Target, alcohol dehydrogenase catalytic domain-containing protein from an unclassified Microbacterium: MARAIVYTEFGSPDVLHLIEVPDPIALNGEAVVRIEAAGVNPIDAKLRSAKRPSPPITEPRGVGFDGAGVIESLGDDVEAFAVGDRVAIRDTVGTYASLLAVPVEMLVALP
Binder, the starting nanobody: DVQLQASGGGSVQAGGSLRLSCVASQNIDDLYSVGWYRQVPGSQRERVALIVGGRILYAGSVEGRFTISRDNAKNSIYLQMNNLKPEDSAVYYCRARGILYYWGQGTQVTVSS

The two are predicted to dock like this:
Amino acid sequence: MARAIVYTEFGSPDVLHLIEVPDPIALNGEAVVRIEAAGVNPIDAKLRSAKRPSPPITEPRGVGFDGAGVIESLGDDVEAFAVGDRVAIRDTVGTYASLLAVPVEMLVALP
Amino acid sequence: DVQLQASGGGSVQAGGSLRLSCVASQNIDDLYSVGWYRQVPGSQRERVALIVGGRILYAGSVEGRFTISRDNAKNSIYLQMNNLKPEDSAVYYCRARGILYYWGQGTQVTVSS
Repeated sequence: MARAIVYTEFGSPDVLHLIEVPDPIALNGEAVVRIEAAGVNPIDAKLRSAKRPSPPITEPRGVGFDGAGVIESLGDDVEAFAVGDRVAIRDTVGTYASLLAVPVEMLVALP
Repeated sequence: DVQLQASGGGSVQAGGSLRLSCVASQNIDDLYSVGWYRQVPGSQRERVALIVGGRILYAGSVEGRFTISRDNAKNSIYLQMNNLKPEDSAVYYCRARGILYYWGQGTQVTVSS
């Protein structure tokens, strides 16, 4: 089971809680990243608190807009990356998680 | 629990067009990605088009011919498919993804030469 920090209502940081989710699976053109670091951005708090306009919450909502980690698995037709590569994740949400499946276009190789 | 219902599949001659629709049972504006996959028997589901992180990603084989769009007020995701080829024949699935994954039931697209 993977773990993710989520909120199900707008509010202060007290609304954040940890849930267990099924381990993500990389489909064609995707990678599963074992996340080692996630960025803290002011936008995270503004969205959680509804200080920025946000859609209604209808299912658990993730936190984090960037992160970094190691590729744990790959879907079919991924040529640019290999398992064990260090990567940064961009342009996605939910990086406050142990594992995240992302399209490889959202990944940047790290030295 | 988000439920997705895909529709709009059918049979068409090569060069023709189809428009697929996917309606969600509830608001999906806050999900990380929405999009379309397709599958032929015996193969893994192949990515067709995704809206993710403010970007739109297309499979190379459909770029320039297919257009993904969404209507948040109607909880709907669309795939406009133009200049269809026999190779585009497949069951098409919509997917919405947040922390959890939600799949629609497939809709068959058959393109005859």

The target chain may be only one domain of its full protein. Residues in both chains are numbered sequentially along the sequences shown, so the nanobody numbers follow no antibody scheme. Every structure, contact and binding outcome described here is a computed prediction, not a laboratory result.

The site on the target is a mixed surface. One side is a loop running from Arg52 to Gly62, rich in prolines and carrying Glu59 and Arg61. Another is the stretch from Arg90 to Met106, which includes Thr92, Val93, Pro103 and Glu105. Between them lie small hydrophobic residues, Ala4, Val6 and Val21, with Leu27 and Glu30 close by.

In the starting model, the binder's first CDR faces the proline-rich loop. There Asp30 forms a salt bridge with the target's Arg61 but also sits near its Glu59, and Tyr32 reaches Gly62, Val93 and Gly94. In the second CDR, Val52, Arg55 and Leu57 meet the target around Pro103 to Met106. In the third, Ile99 and Leu100 cover the small hydrophobic residues, Arg95 pairs with the target's Glu30, and Tyr102 hydrogen-bonds to its Glu59. The starting nanobody is the first working design.

## Candidate 1: Asp30 to serine, Tyr32 to asparagine

Serine in place of Asp30 and asparagine in place of Tyr32 in the binder: likely a better binder than the starting design. Both mutations are carried forward. Asp30 had touched the target's Pro55 and Arg61, with a salt bridge to the latter; Ser30 keeps only the contact with Arg61. Tyr32 had lain against Gly62, Val93 and Gly94, whereas the side chain of Asn32 hydrogen-bonds to the backbone of Val93. The binder's Arg55 also loses its salt bridge with the target's Asp91. One plausible benefit is that serine removes a negative charge from beside the target's Glu59, but the two mutations came together and their shares cannot be separated.

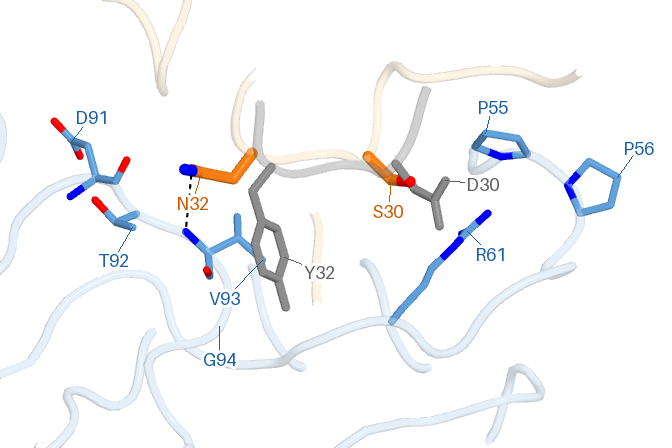
Serine in place of Asp30 and asparagine in place of Tyr32, with old side chains in gray, new ones in orange and target residues Pro55, Arg61, Val93 and Gly94 among those in blue. The close-ups each come from a single predicted structure, whose polar contacts are dashed; the text follows the consensus of the predictions, so the two can differ.

## Candidate 2: Tyr101 to tryptophan

Tryptophan in place of Tyr101 leaves the binder about as strong as the working design, according to the prediction. This third-CDR residue sits at the margin of the interface. The tyrosine makes only slight contact with the target's Pro24, Ile25 and Ala101, and the tryptophan has no lasting contact at all. With so little resting on this side chain, a larger aromatic ring probably has nothing to gain. The working design is unchanged.

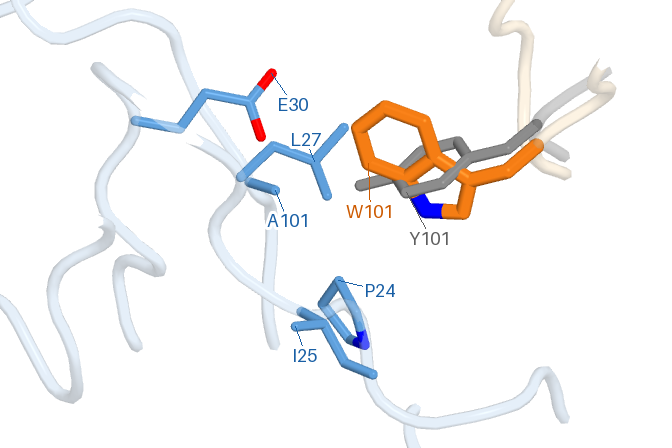
Tryptophan in place of Tyr101, shown with target residues Pro24, Ile25, Leu27, Glu30 and Ala101.

## Candidate 3: Leu57 to phenylalanine, Tyr102 to arginine

With phenylalanine in place of Leu57 and arginine in place of Tyr102, the interaction is predicted to be essentially undisturbed. In the second CDR, Leu57 lies against the target's Glu105; Phe57 covers that residue and Met106 too. In the third CDR, Arg102 exchanges the tyrosine's hydrogen bond to the target's Glu59 for a salt bridge. A gain at one position may be hiding a cost at the other, but this pair alone cannot show it. Neither mutation is kept.

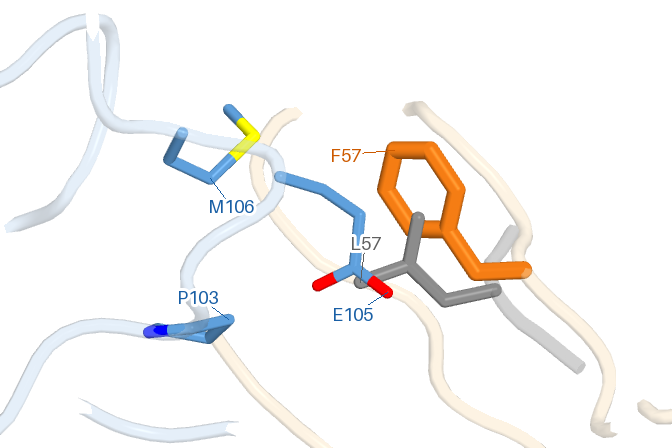
Phenylalanine in place of Leu57, shown with target residues Pro103, Glu105 and Met106.

## Candidate 4: Leu57 to asparagine

Asparagine in place of Leu57 in the binder: likely a far poorer binder than the working design. The leucine's contact with the target's Glu105 shrinks to almost nothing. The first CDR suffers as well: Gln26 loses its hydrogen bond to the target's Thr58, Asn27 its contact with Pro55, and Ser30 its contact with Arg61. New contacts from Leu31 to Glu59 and from Leu100 to Pro60 do not make up for this in the prediction. The likely reason is that a polar side chain replaces a hydrophobic one where the binder needs nonpolar cover. Leu57 stays.

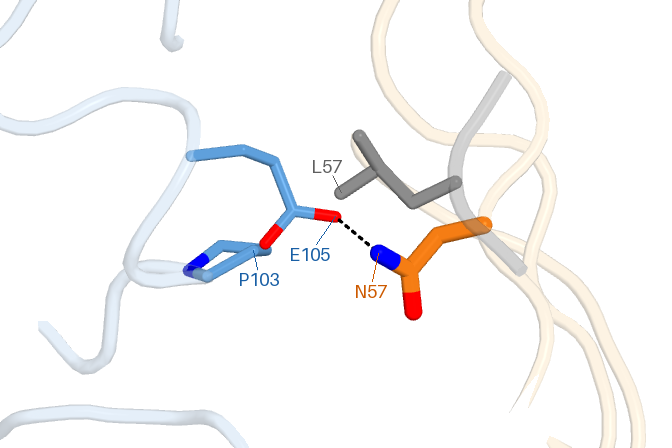
Asparagine in place of Leu57, shown with target residues Pro103 and Glu105.

## Candidate 5: Leu50 to glutamate

Glutamate in place of Leu50 leaves the binder weaker than the working design, by prediction. Leu50, in the second CDR, rests against the target's Pro103. Glu50 gives up that hydrophobic contact and brings its negative charge close to the target's Glu30, which is probably unfavorable. Nearby, the binder's Arg47 loses a backbone hydrogen bond to the target's Asn28, and Arg95 loses its contact with Leu27. Leu50 is retained.

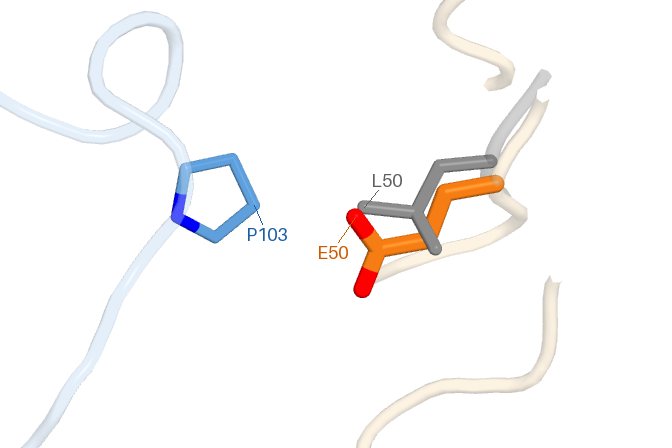
Glutamate in place of Leu50, shown with target residue Pro103.

## Candidate 6: Arg97 to alanine

Despite alanine in place of Arg97, the interaction is predicted to hold at about the same strength. In this working design Arg97, in the third CDR, only grazes the target's Thr92, Val93, Leu100 and Ala101, and Ala97 has no stable contact. Elsewhere, Gln26 gains a side-chain hydrogen bond to the backbone of the target's Thr58, and Leu31 meets Glu59. The result fits an arginine that contributes little here. Arg97 remains.

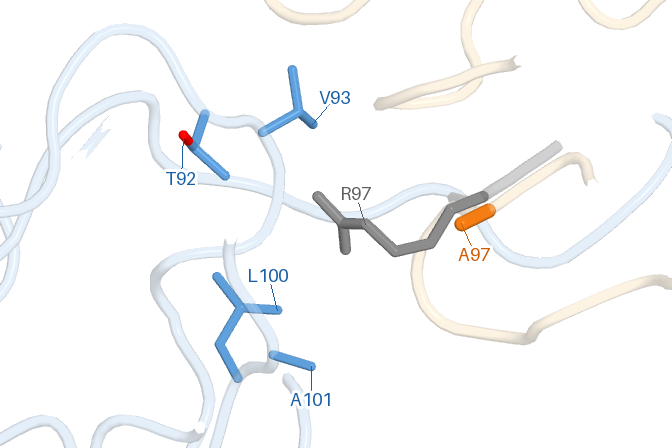
Alanine in place of Arg97, shown with target residues Thr92, Val93, Leu100 and Ala101.

## Candidate 7: Val52 to methionine, Ile99 to leucine

Methionine in place of Val52 and leucine in place of Ile99 in the binder: likely a poorer binder than the working design. Met52 keeps the valine's contacts with the target's Pro103 and Met106 and adds Thr92. Leu99 still touches Val6 but trades Gly62 for Val21. Ser30 moves its contact from Arg61 to Pro55. These contacts do not explain the predicted loss, and the pair does not reveal which mutation is responsible. Neither is carried forward.

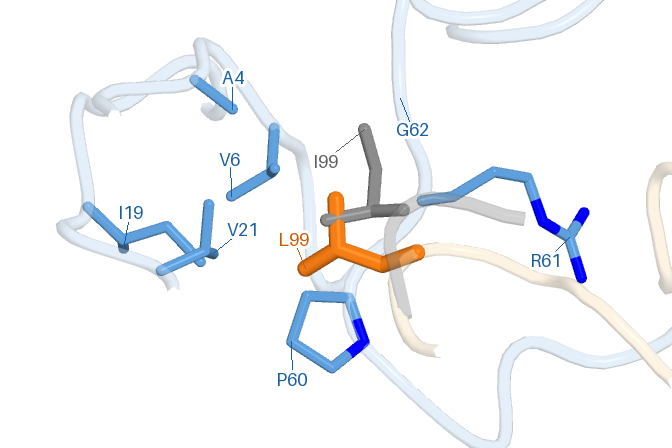
Leucine in place of Ile99, shown with target residues including Ala4, Val6, Val21, Pro60 and Gly62.

## Candidate 8: Ile99 to valine

Valine in place of Ile99 leaves the binder about equally good in the prediction. The isoleucine touches the target's Val6 and Gly62; the valine keeps Val6 and meets Arg61 instead of Gly62. Valine is slightly smaller but equally nonpolar, which probably explains why the change is tolerated. Ile99 stays in the working design.

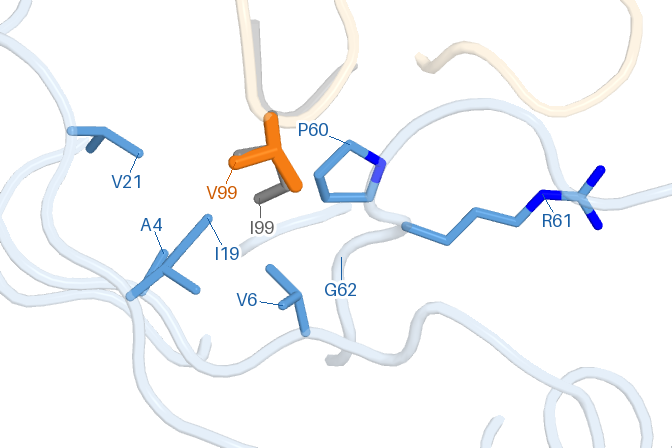
Valine in place of Ile99, shown with target residues including Ala4, Val6, Val21, Arg61 and Gly62.

## Candidate 9: Gln26 to leucine

With leucine in place of Gln26, the interaction is expected to be neither reinforced nor undermined. Gln26, at the start of the first CDR, contacts the target's Thr58 and hydrogen-bonds to it. Leu26 cannot make a side-chain hydrogen bond and has only a faint contact there. Its neighbor Asn27, however, gains a backbone hydrogen bond to Thr58, and Leu31 comes against Glu59. Those contacts may offset the loss. Gln26 is kept.

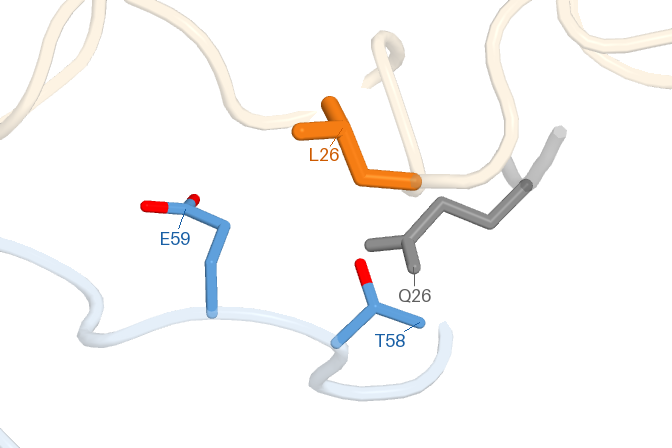
Leucine in place of Gln26, shown with target residues Thr58 and Glu59.

## Candidate 10: Asp29 to tyrosine

Tyrosine in place of Asp29 in the binder: likely a better binder than the working design. Tyr29 is carried forward alongside Ser30 and Asn32. Asp29 has no lasting contact with the target in the preceding model, while Tyr29 lies against Ser54 and Pro55 of the proline-rich loop. Ser30 also gains a hydrogen bond to the target's Glu59, though Asn32 loses the one to the backbone of Val93. The likely advantage is a broad aromatic surface beside a proline, where a small charged side chain had been idle.

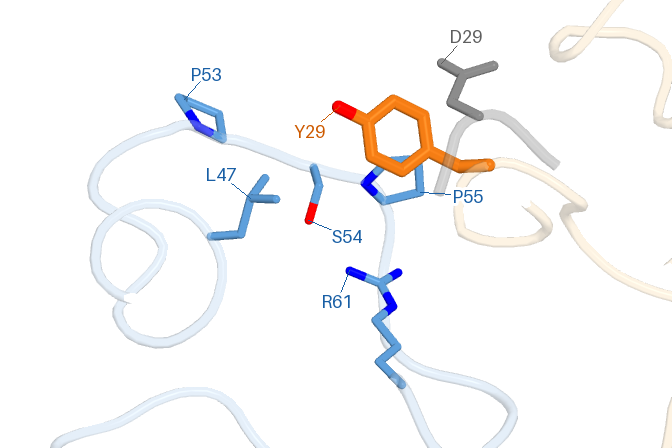
Tyrosine in place of Asp29, shown with target residues Leu47, Pro53, Ser54, Pro55 and Arg61.

## Candidate 11: Gln26 to asparagine, Asn32 to lysine

Asparagine in place of Gln26 and lysine in place of Asn32 leave the binder weaker than the working design, the model predicts. Asn26 still touches the target's Thr58 but loses the hydrogen bond to it. Lys32 keeps the contact with Val93. Such small changes explain little of the result, and the two mutations were not tested apart. Gln26 and Asn32 both stay.

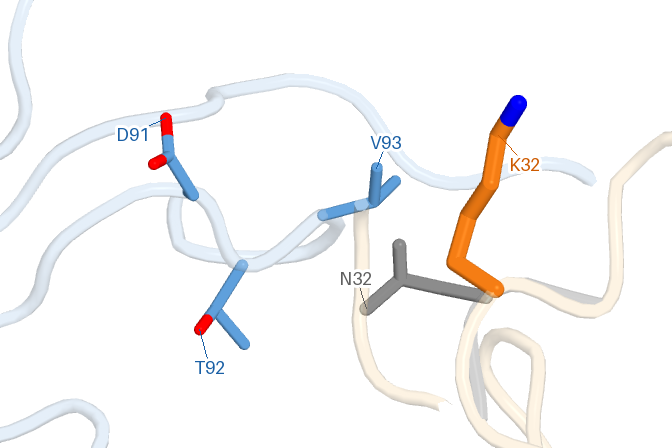
Lysine in place of Asn32, shown with target residues Asp91, Thr92 and Val93.

## Candidate 12: Gly53 to asparagine

With asparagine in place of Gly53, the interaction is predicted to stay about as strong as before. Gly53, in the second CDR, has only marginal contact with the target's Asp91. The asparagine side chain lies against that residue and hydrogen-bonds to its backbone, while Arg55 gains a side-chain hydrogen bond to the backbone of Glu105. Extra contacts bring no predicted benefit, and the model does not show why. Gly53 remains.

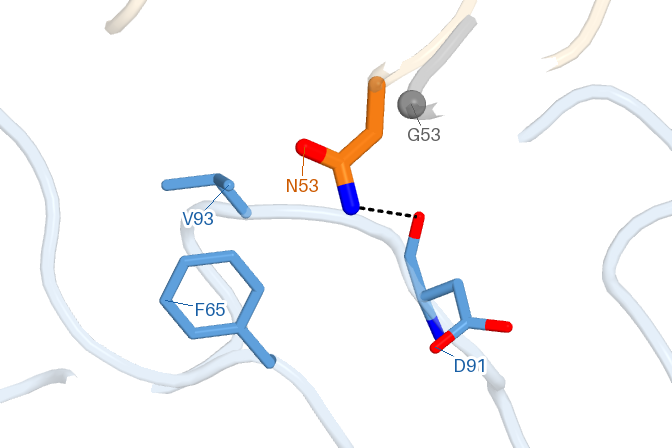
Asparagine in place of Gly53, shown with target residues Phe65, Asp91 and Val93.

## Candidate 13: Leu57 to isoleucine, Arg97 to glutamate

Isoleucine in place of Leu57 and glutamate in place of Arg97 in the binder: likely a poorer binder than the working design. Ile57 keeps the contact with the target's Glu105. Arg97, which now hydrogen-bonds to the backbone of the target's Ala101, gives way to an acid lying near Glu30. Ser30 also loses its hydrogen bond to Glu59, although Asn32 regains one to the backbone of Val93. Repulsion between like charges is a reasonable suspect, but the pairing leaves isoleucine's share unknown. Both original residues are kept.

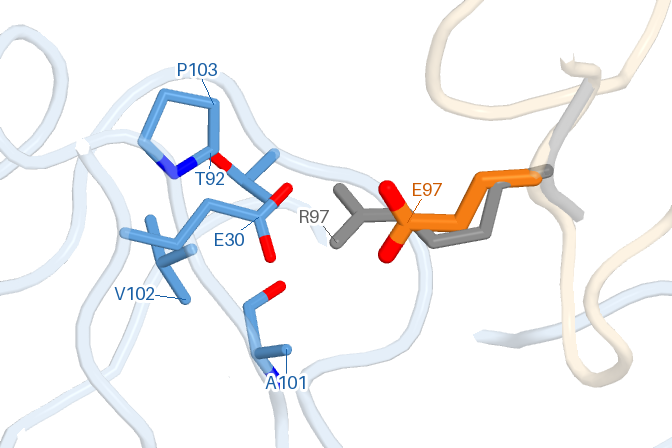
Glutamate in place of Arg97, shown with target residues Glu30, Thr92, Ala101, Val102 and Pro103.

## Candidate 14: Ile99 to arginine

Arginine in place of Ile99 leaves the binder much weaker than the working design, by prediction. Ile99 touches the target's Ala4, Val6 and Gly62. Arg99 keeps Val6, gains Pro60 and loses the other two. In the first CDR, Tyr29 loses Ser54, and Ser30 exchanges its hydrogen bond to Glu59 for one to Arg61. A long, charged side chain is probably a poor match for this small nonpolar surface. Ile99 stays.

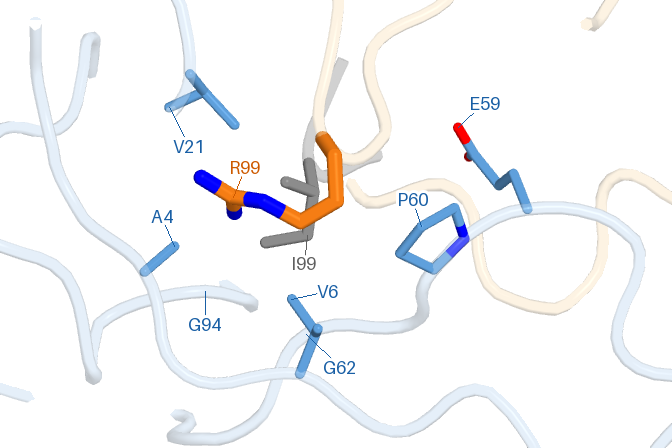
Arginine in place of Ile99, shown with target residues including Ala4, Val6, Val21, Pro60 and Gly62.

## Candidate 15: Leu57 to phenylalanine

With phenylalanine in place of Leu57, this time alone, the interaction is predicted to be reinforced. Phe57 joins the working design. Leucine touches only the target's Glu105, while phenylalanine also covers Met106. Asn32 and Arg97 both gain side-chain hydrogen bonds to the backbone of Val93, and Asn32 also meets Thr92; Ile99 loses Gly62. The larger aromatic surface probably provides better hydrophobic cover at this edge.

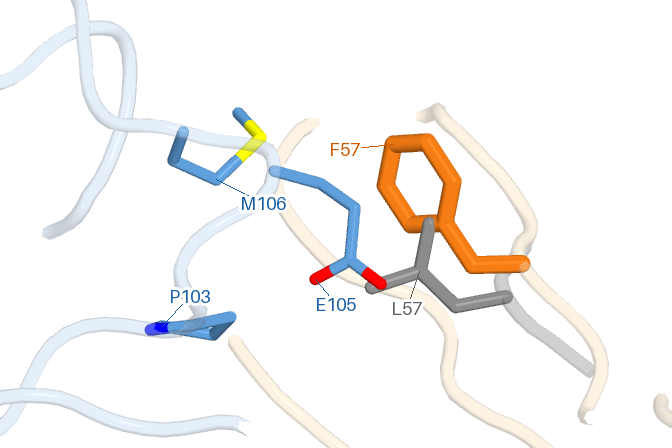
Phenylalanine in place of Leu57 as a single mutation, shown with target residues Pro103, Glu105 and Met106.

## Candidate 16: Asn32 to leucine

Leucine in place of Asn32 in the binder: likely a far poorer binder than the working design. Leu32 still lies against the target's Thr92 and Val93, but the side-chain hydrogen bond to the backbone of Val93 is gone. Arg97 loses its own bond to that backbone, and Ile99 and Leu100 both lose Pro60. The probable problem is that leucine supplies bulk without the polar group asparagine offers. Asn32 is retained.

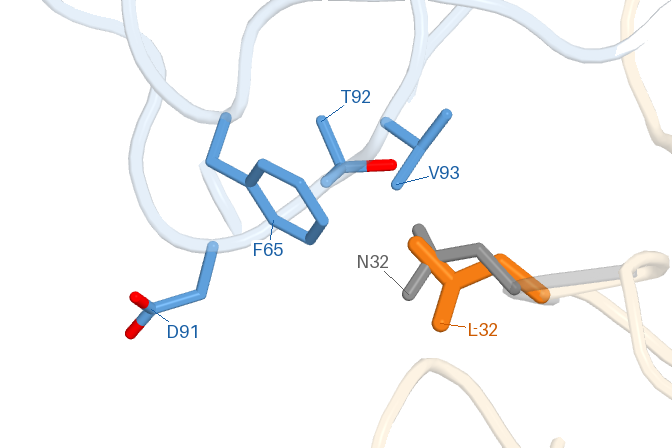
Leucine in place of Asn32, shown with target residues Phe65, Asp91, Thr92 and Val93.

## Candidate 17: Tyr29 to methionine, Phe57 to glycine

Methionine in place of Tyr29 and glycine in place of Phe57 leave the binder much weaker, the prediction suggests. Met29 keeps the target's Pro55 but loses Ser54. Gly57 has no side chain to cover Glu105 and Met106, and both contacts vanish. Hydrogen bonds from Asn27, Ser30 and Asn32 to the target disappear as well. Losing the whole side chain at position 57 is a likely contributor, though methionine's effect cannot be isolated. Tyr29 and Phe57 both stay.

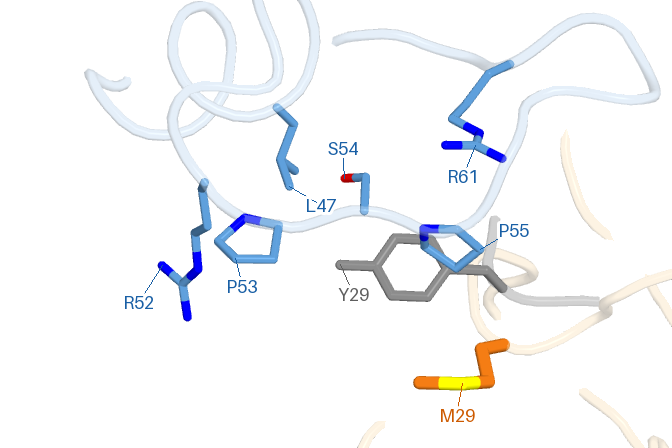
Methionine in place of Tyr29, shown with target residues including Leu47, Pro53, Ser54, Pro55 and Arg61.

## Candidate 18: Arg55 to tyrosine

With tyrosine in place of Arg55, the interaction is predicted to be undisturbed. Arg55, in the second CDR, touches the target's Met106 but sits near the like-charged Arg90. Tyr55 keeps Met106 and adds Asp91. Relief from the like charge might have been expected to help, yet no gain is predicted, and the contacts do not say why. Arg55 remains.

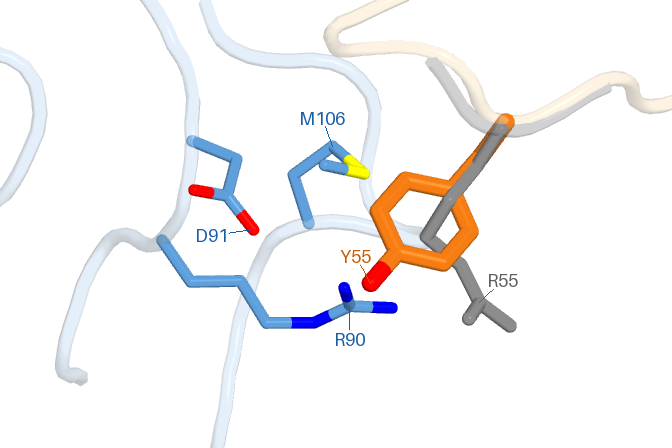
Tyrosine in place of Arg55, shown with target residues Arg90, Asp91 and Met106.

## Candidate 19: Tyr102 to lysine

Lysine in place of Tyr102 in the binder: likely a poorer binder than the working design. Lys102 forms a salt bridge with the target's Glu59 where the tyrosine made a hydrogen bond. Meanwhile, Ser30 loses its hydrogen bond to the same glutamate, and Leu100 loses Pro60. The new charge pair apparently does not compensate for those losses. Tyr102 is kept.

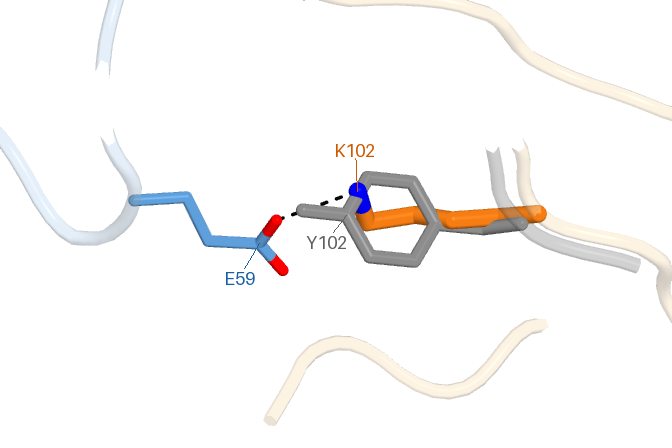
Lysine in place of Tyr102, shown with target residue Glu59.

## The final design

The best design overall carries Tyr29, Ser30, Asn32 and Phe57, and is predicted to bind far better than the starting nanobody: DVQLQASGGGSVQAGGSLRLSCVASQNIYSLNSVGWYRQVPGSQRERVALIVGGRIFYAGSVEGRFTISRDNAKNSIYLQMNNLKPEDSAVYYCRARGILYYWGQGTQVTVSS

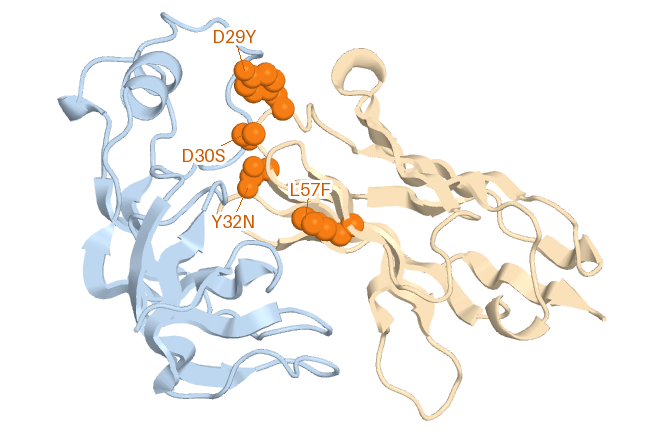
The whole final complex, with the target in pale blue, the binder in pale orange and the side chains that differ from the start as orange spheres.

## What this target wants from a binder

The predictions favor nonpolar cover at both ends of the site. Position 57 wants a large hydrophobic side chain: phenylalanine does better than leucine, and asparagine does much worse. Glycine and isoleucine also appear in losing candidates, but each came with a second mutation. Position 50 favors leucine against the target's Pro103 over glutamate. Position 99 accepts isoleucine or valine beside the small hydrophobic residues and strongly disfavors arginine; leucine there is unresolved.

Along the proline-rich loop, position 29 favors tyrosine over aspartate. Serine at 30 and asparagine at 32 improved the prediction together, so neither can claim the credit alone. At 32, leucine is strongly disfavored, which suggests that a polar group is useful beside the backbone of Val93, while lysine was tested only in a pair. Tyrosine at 102 is preferred to lysine even though lysine can pair with the target's Glu59.

Other positions look forgiving: 26 accepts leucine, 53 asparagine, 55 tyrosine and 101 tryptophan, each with little predicted change. Position 97 tolerated alanine, but that was tested before its arginine gained hydrogen bonds in later models.

The main things to avoid are charge or polarity where the target offers a nonpolar surface, and new acids near its Glu30. The second warning rests on glutamate at 50 and, less certainly, on the paired glutamate at 97. Added contacts alone are a weak guide, since several candidates gained them with no predicted improvement.